# Shaping a minibinder against DsrE

The target is the bacterial sulfur reduction protein DsrE: MHFVISATYGPTDPTRAMLPFIFAATALQDGDKVTLMLFADSVFTAVDGVAGKLVPVGPPNKYEDVVAHANATVLVCKPCLEARGLNGGALDRRVRLGGMNDFHAAAKEADAKVINF

The starting design is a 94-residue minibinder: GRRLSPAEAEREIREVERFFRRQGGVSPRFLRLFRRASLRLAREAPAKVFYRFHFVLTLLKLDDPGSLASPEVLAALEEIERTGDADAFFRRFQ

Predicted starting complex, target first:
């Protein structure tokens, strides 16, 4: 299965910021492929050194499980990042810049299941 | 650069205030200064300065829950409110 996931919540809502990573980690453990797109404030979660500081209320922080996984592609919205005064140099080296066109392309794949957080 | 509208700035301030209140360890003085400094930057600076200011404060809070009560942080917010300029804040806390 290929899960195509969008995220919008950032570090000011740590529980919601982590929910897409928790789902993605579960999918990866089950042998699924994941494309995770970070939009809006969620781009801050992928800034180098930030995600480890988030303490969600509930299950553990799963950021590392996802970004390190060979079957996961983590995309960061470039216009969203630039609007917030950052560029790709600020990001975790394991994520990639992307845009709505990349999310749309992944979402159109025949085996894709789309989930929005 | 693009500037936030008053409505956009107000929405962002409320969202970040909600985070600070939920985390605890902030004073009414901090929240008042946070709001005043944020509104000053919304009027005087590009939107990216406003967002970066909120991001740096969020990181300070996540690193050390008591950090936003420090005299250093409060003084920096007073300076932003007075001057409309966040450069010294970024040099010190980023």
């Amino acid at each position: 299965m290929h899960f195509v996931i969008s995220a919008t919540y950032g570090p000011t809502d740590p529980t919601r910021a982590m929910l897409p990573f928790i789902f993605a980690a579960t999918a990866l453990q089950d042998g699924d492929k994941v494309t995770l797109m970070l939009f809006a404030d969620s781009v801050f979660t992928a800034v180098d050194g930030v995600a480890g500081k988030l303490v969600p209320v509930g299950p553990p922080n799963k950021y590392e499980d996802v970004v390190a996984h060979a079957n996961a592609t983590v995309l960061v919205c470039k216009p969203c990042l630039e609007a917030r005064g950052l560029n790709g140099g600020a990001l975790d080296r394991r994520v990639r810049l992307g845009g709505m066109n990349d999310f749309h392309a992944a979402a159109k794949e025949a085996d894709a299941k789309v989930i929005n957080f | 650069g693009r500037r936030l509208s008053p409505a956009e700035a107000e929405r962002e301030i409320r969202e970040v205030e909600r985070f600070f209140r939920r985390q605890g360890g902030v004073s009414p003085r901090f929240l008042r200064l946070f709001r005043r400094a944020s509104l000053r930057l919304a009027r005087e600076a590009p939107a990216k300065v406003f967002y970066r200011f909120h991001f740096v404060l969020t990181l300070l809070k996540l690193d050390d829950p008591g950090s936003l009560a420090s005299p250093e942080v409060l003084a920096a917010l007073e300076e932003i409110e007075r001057t409309g300029d966040a450069d010294a804040f970024f040099r010190r806390f980023q």

The target site combines helix residues, including D41, F44, K53 and R84, with loop residues, including P11, T12, V47 to V50, L54, G85 and L86. The binder faces it with helices 1 and 3.

All structures and changes in binding here are computed, and none has been checked by experiment. Each round mutates the binder and is compared with the reference, the best design so far.

## D to E at position 87

D87, in binder helix 5, has no steady target contact. Does lengthening it matter?

Predicted binding is about the same. E87 makes no steady contact either, and the reference stays.

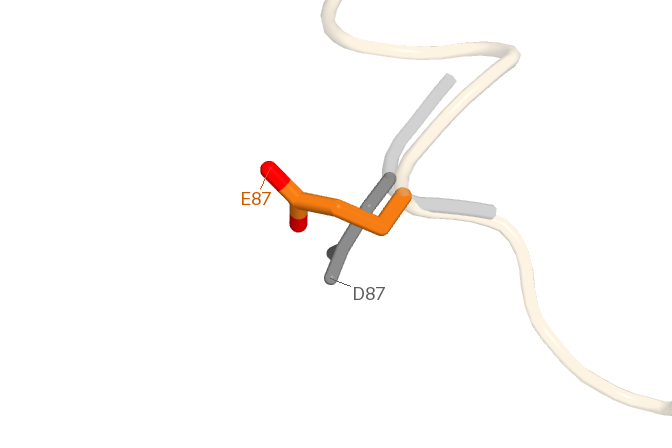
D to E at position 87, with no target residue near enough to draw; close-ups show old side chains in gray, new ones in orange and target residues in blue. In every panel, a dashed line is a polar contact in that particular model; a bond that most other predictions lack is treated as absent in the text.

## F to E at position 19, R to A at 22, L to R at 59

F19 rests on target T12 and P14, R22 sits near the like-charged target R16, and L59 touches target V50. What happens when all three change?

The variant is predicted to bind worse and is dropped. It has no reliable modelled position on the target. Replacing a packed ring with a charge may be costly, but the three effects cannot be separated.

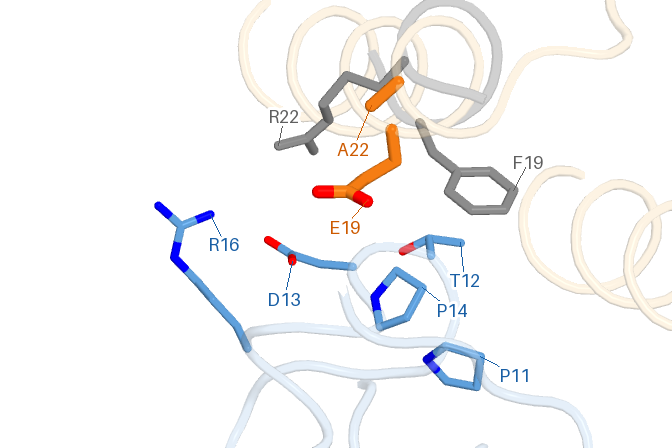
F to E at position 19 and R to A at 22, beside target P11 to P14 and R16.

## F to L at position 19, R to Q at 22, L to E at 62

F19 and R22 change again, now alongside L62, which lies against target K53 and L54. Could an acid suit that lysine?

This combination is predicted to bind far worse and is discarded. With no dependable pose to inspect, lost nonpolar packing at 19 or 62 is only a possible explanation.

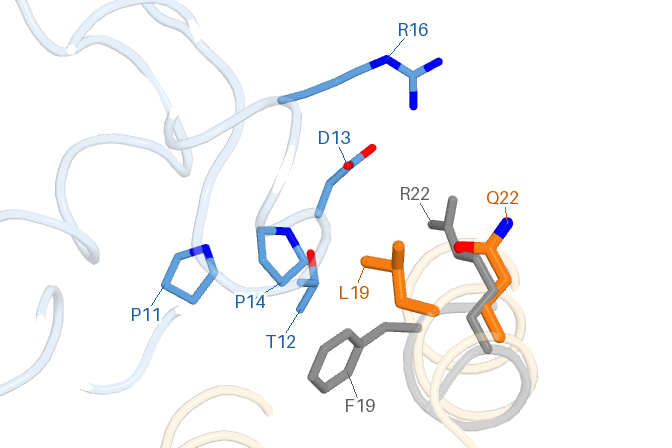
F to L at position 19 and R to Q at 22, laid onto the reference pose near target P11 to P14 and R16.

## D to Q at position 63

D63 touches target K53 and forms a salt bridge with it. Can a neutral, polar side chain substitute?

The design is predicted to bind far worse, so D63 stays. The complex becomes uncertain, plausibly because glutamine can hydrogen-bond but cannot balance the lysine's charge.

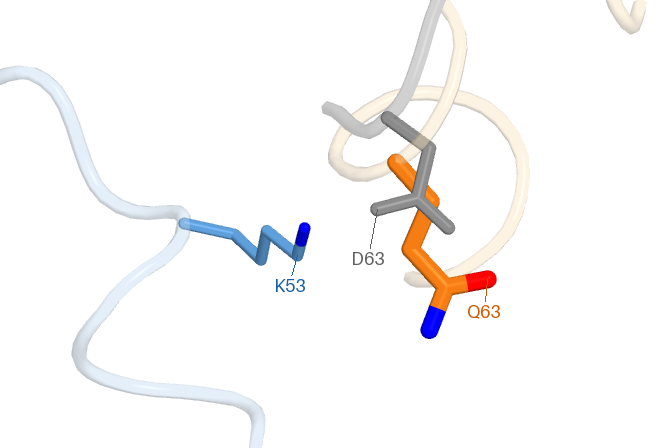
D to Q at position 63, beside target K53.

## D to A at position 63

How does a small side chain fare in place of that same partner of target K53?

Again, predicted binding is far worse, with no trustworthy pose. Two very different neutral replacements both lose, suggesting that aspartate's charge matters. The reference holds.

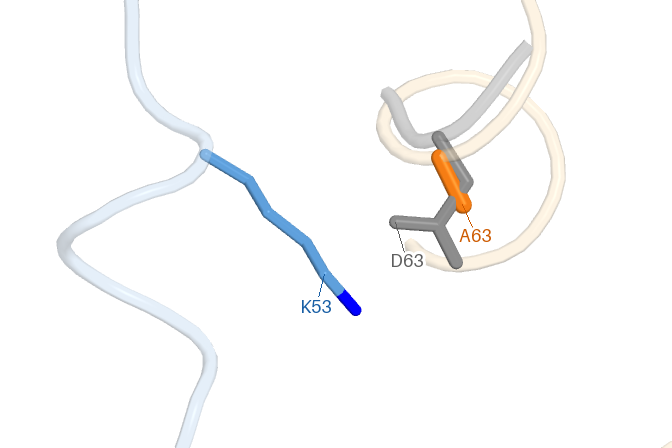
D to A at position 63, beside target K53.

## K to R at position 48

K48 leans on target G85. What does a broader positive group do here?

It is predicted to bind about equally well. R48 touches target R84 as well as G85, but the extra contact brings no evident gain, and K48 remains.

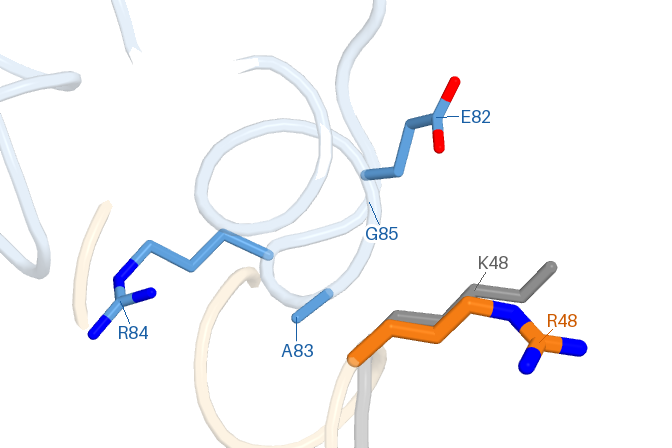
K to R at position 48, near target E82 to G85.

## E to R at position 12

E12, in binder helix 1, lies close to another acid, target D41. What follows from reversing its charge?

The variant is predicted to bind better and becomes the reference. R12 forms a salt bridge with target D41, so attraction replacing repulsion is the likely reason. Binder R22 also no longer sits close to target R16.

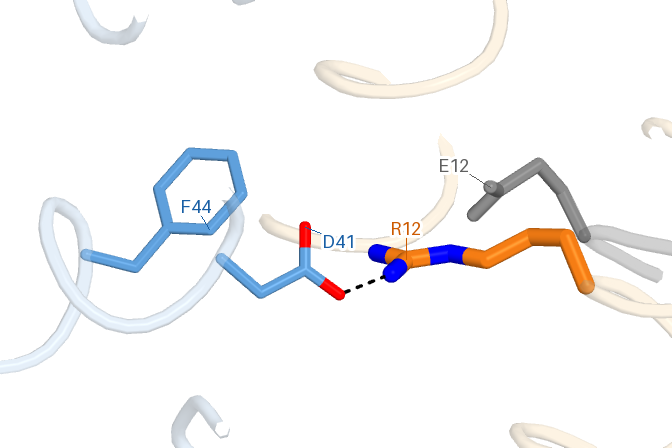
E to R at position 12, near target D41 and F44.

## R to Y at position 12, Y to E at 51, T to N at 58

R12 pairs with target D41, Y51 lies on target R84, and T58 meets target P11 and T12. Would an acid beside R84 offset the other changes?

The trio is predicted to bind far worse and is set aside. No convincing pose emerges. Tyrosine cannot keep the salt bridge at 12, though any of the mutations could contribute.

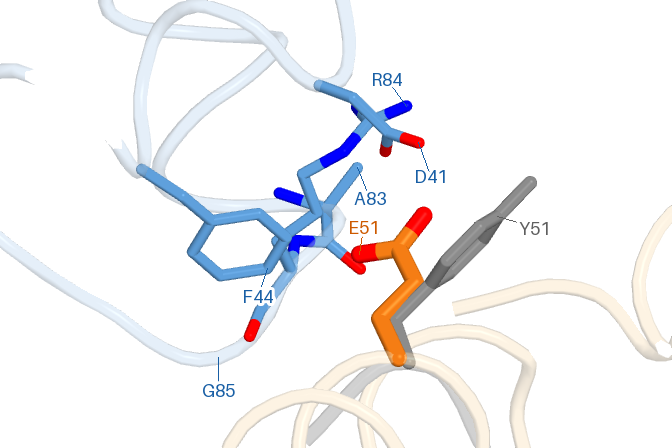
Y to E at position 51, laid onto the reference pose near target D41, F44 and A83 to G85.

## R to Q at position 14, T to I at 58, D to E at 87

R14 and D87 lack steady target contacts, while T58 touches target P11 and T12. How does this mix fare?

It is predicted to bind better, and all three mutations enter the reference. I58 packs against target T12 alone, while Q14 and E87 make no steady contact. Binder E15 gains a hydrogen bond to target T12, and binder F19 loses target P14. Isoleucine may fit the loop better, but no round isolates it.

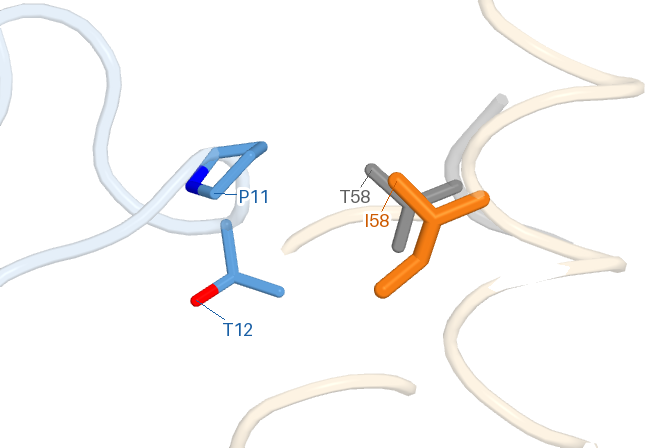
T to I at position 58, beside target P11 and T12.

## R to M at position 12, I to V at 58, L to K at 62

R12 bridges to target D41, I58 touches target T12, and L62 now rests on target K53. Can these replacements fill those roles?

Binding is predicted to be far worse, and the reference stands. The placement is uncertain, but losing the bridge and putting one lysine near another are both plausible costs.

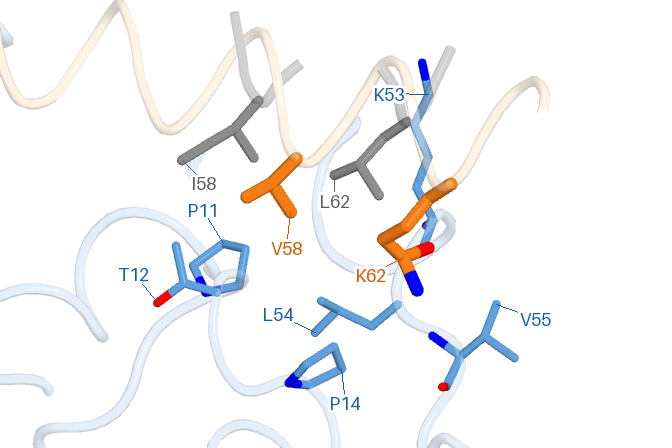
L to K at position 62 and I to V at 58, near target P11, T12, P14 and K53 to V55.

## R to L at position 12, L to F at 62, D to E at 63

R12 and D63 form salt bridges to target D41 and K53, respectively, and L62 also touches K53. What comes of more nonpolar surface and a longer acid?

The design is predicted to bind worse and is not kept. F62 reaches target P11, P14 and L54, but L12 has no steady contact and E63 touches K53 without a salt bridge. Binder F55 also loses a contact with target L86. The new packing apparently cannot repay these losses.

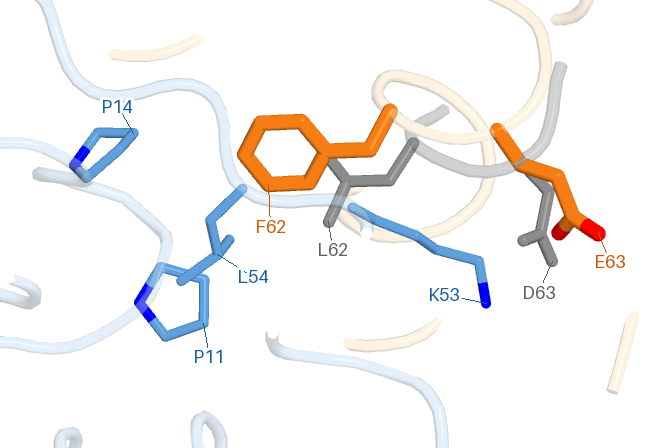
L to F at position 62 and D to E at 63, near target P11, P14, K53 and L54.

## R to Y at position 12, F to Y at 55, I to Q at 58

R12 pairs with target D41, F55 nestles among target F44, V47, V50 and L86, and I58 meets target T12. Are neutral, polar groups welcome here?

Together they are predicted to bind far worse, leaving the reference unchanged. No firm pose is found. Besides the missing charge at 12, polar groups may be poorly accommodated where nonpolar ones packed.

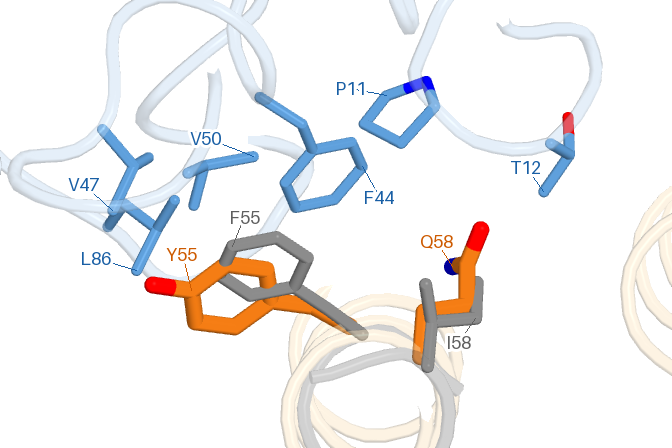
F to Y at position 55 and I to Q at 58, near target P11, T12, F44, V47, V50 and L86.

## A to D at position 69

A69 sits in a binder loop without steady target contact. Does a charge there register?

Predicted binding hardly moves, so A69 stays. D69 finds no steady partner, and a new hydrogen bond from binder R22 to the target T12 backbone brings no clear benefit.

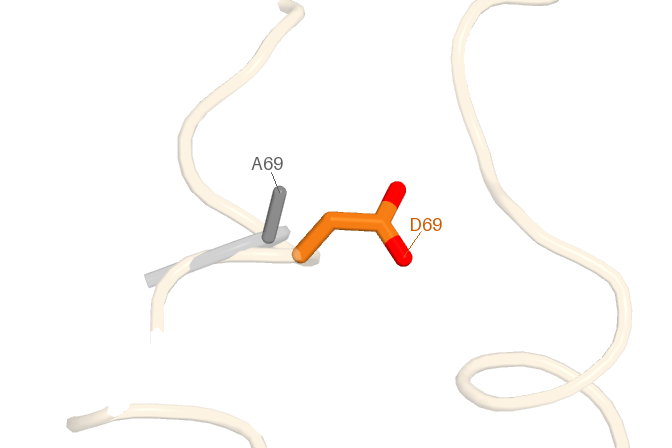
A to D at position 69, with no target residue near enough to draw.

## F to V at position 55

F55 contacts target F44, V47, V50 and L86. Is a smaller nonpolar side chain enough?

The variant is predicted to bind far worse, and F55 stays. V55 keeps target F44 and L86 and adds R84, while binder I58 gains target P11. However, target V47 and V50 are lost, suggesting that valine is too small to span the patch.

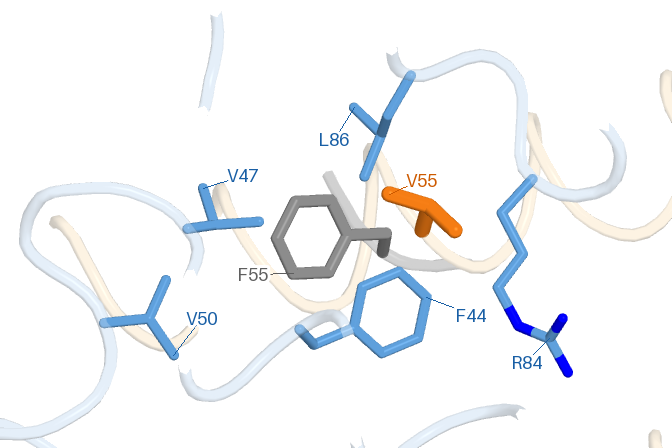
F to V at position 55, among target F44, V47, V50, R84 and L86.

## L to R at position 59

L59 touches target V50. What does arginine do there as a lone mutation?

It is predicted to bind better, giving a new reference. R59 still packs on target V50 and adds a hydrogen bond to the backbone of target D48. Binder F19 gains target P11, and binder L62 regains target L54. Arginine's long stem probably preserves packing while its tip reaches the backbone. Its earlier loss in combination may therefore reflect the accompanying mutations or the different background.

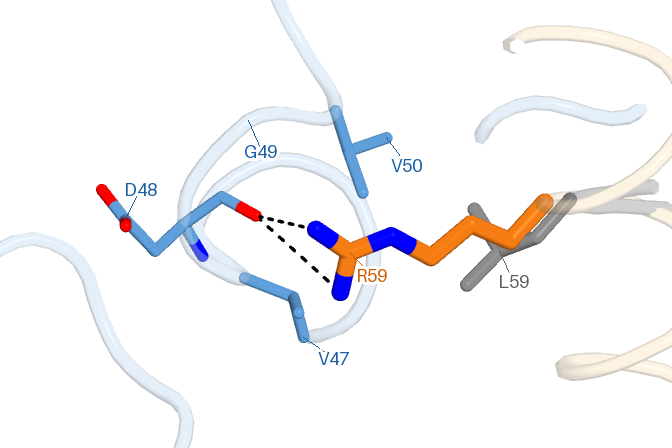
L to R at position 59, beside target V47 to V50.

## R to Q at position 12, F to M at 19, F to P at 55

R12 bridges to target D41, F19 covers target P11 and T12, and F55 spans the patch around target F44. What happens when all three are replaced?

The result is predicted to bind far worse and is dropped. No reliable pose remains. The charge and both rings are gone, and proline may distort helix 3, but their shares are unknown.

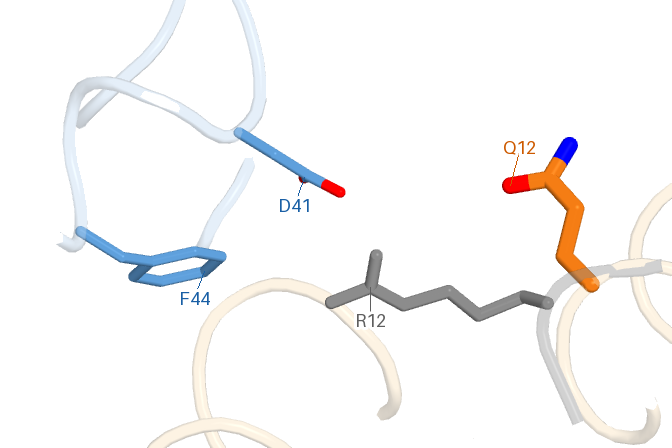
R to Q at position 12, laid onto the reference pose near target D41 and F44.

## The best design and what DsrE wants

The best design carries R12, Q14, I58, R59 and E87, has a confidently modelled interface, and is predicted to bind far better than the start: GRRLSPAEAERRIQEVERFFRRQGGVSPRFLRLFRRASLRLAREAPAKVFYRFHFVLIRLKLDDPGSLASPEVLAALEEIERTGDAEAFFRRFQ

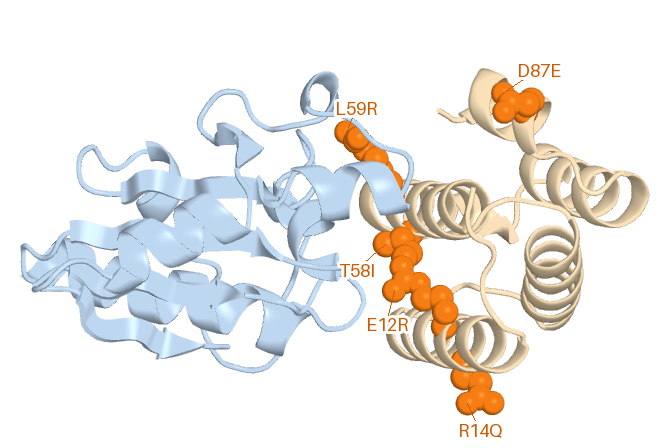
The final complex, with the target pale blue, the binder pale orange and side chains that differ from the start as orange spheres.

The predictions favor a large nonpolar ring at binder position 55, covering target F44, V47, V50 and L86. They favor arginine at 12 to pair with target D41, and at 59 to pack on target V50 while bonding to the D48 backbone. Aspartate at 63 is also worth keeping: both neutral replacements fare far worse, although its bridge to target K53 is not among the final model's contacts.

With less direct evidence, they favor nonpolar F19 and I58 at the target's P11 and T12 loop, E15 hydrogen-bonding to target T12, and L62 against target K53 and L54. Binder Y51 and R52 complete the interface at target R84 and G85.

The changes to avoid, on these predictions, are an acid at 12, a small side chain at 55, a neutral one at 63 and, more tentatively, a charge at 19 or 62.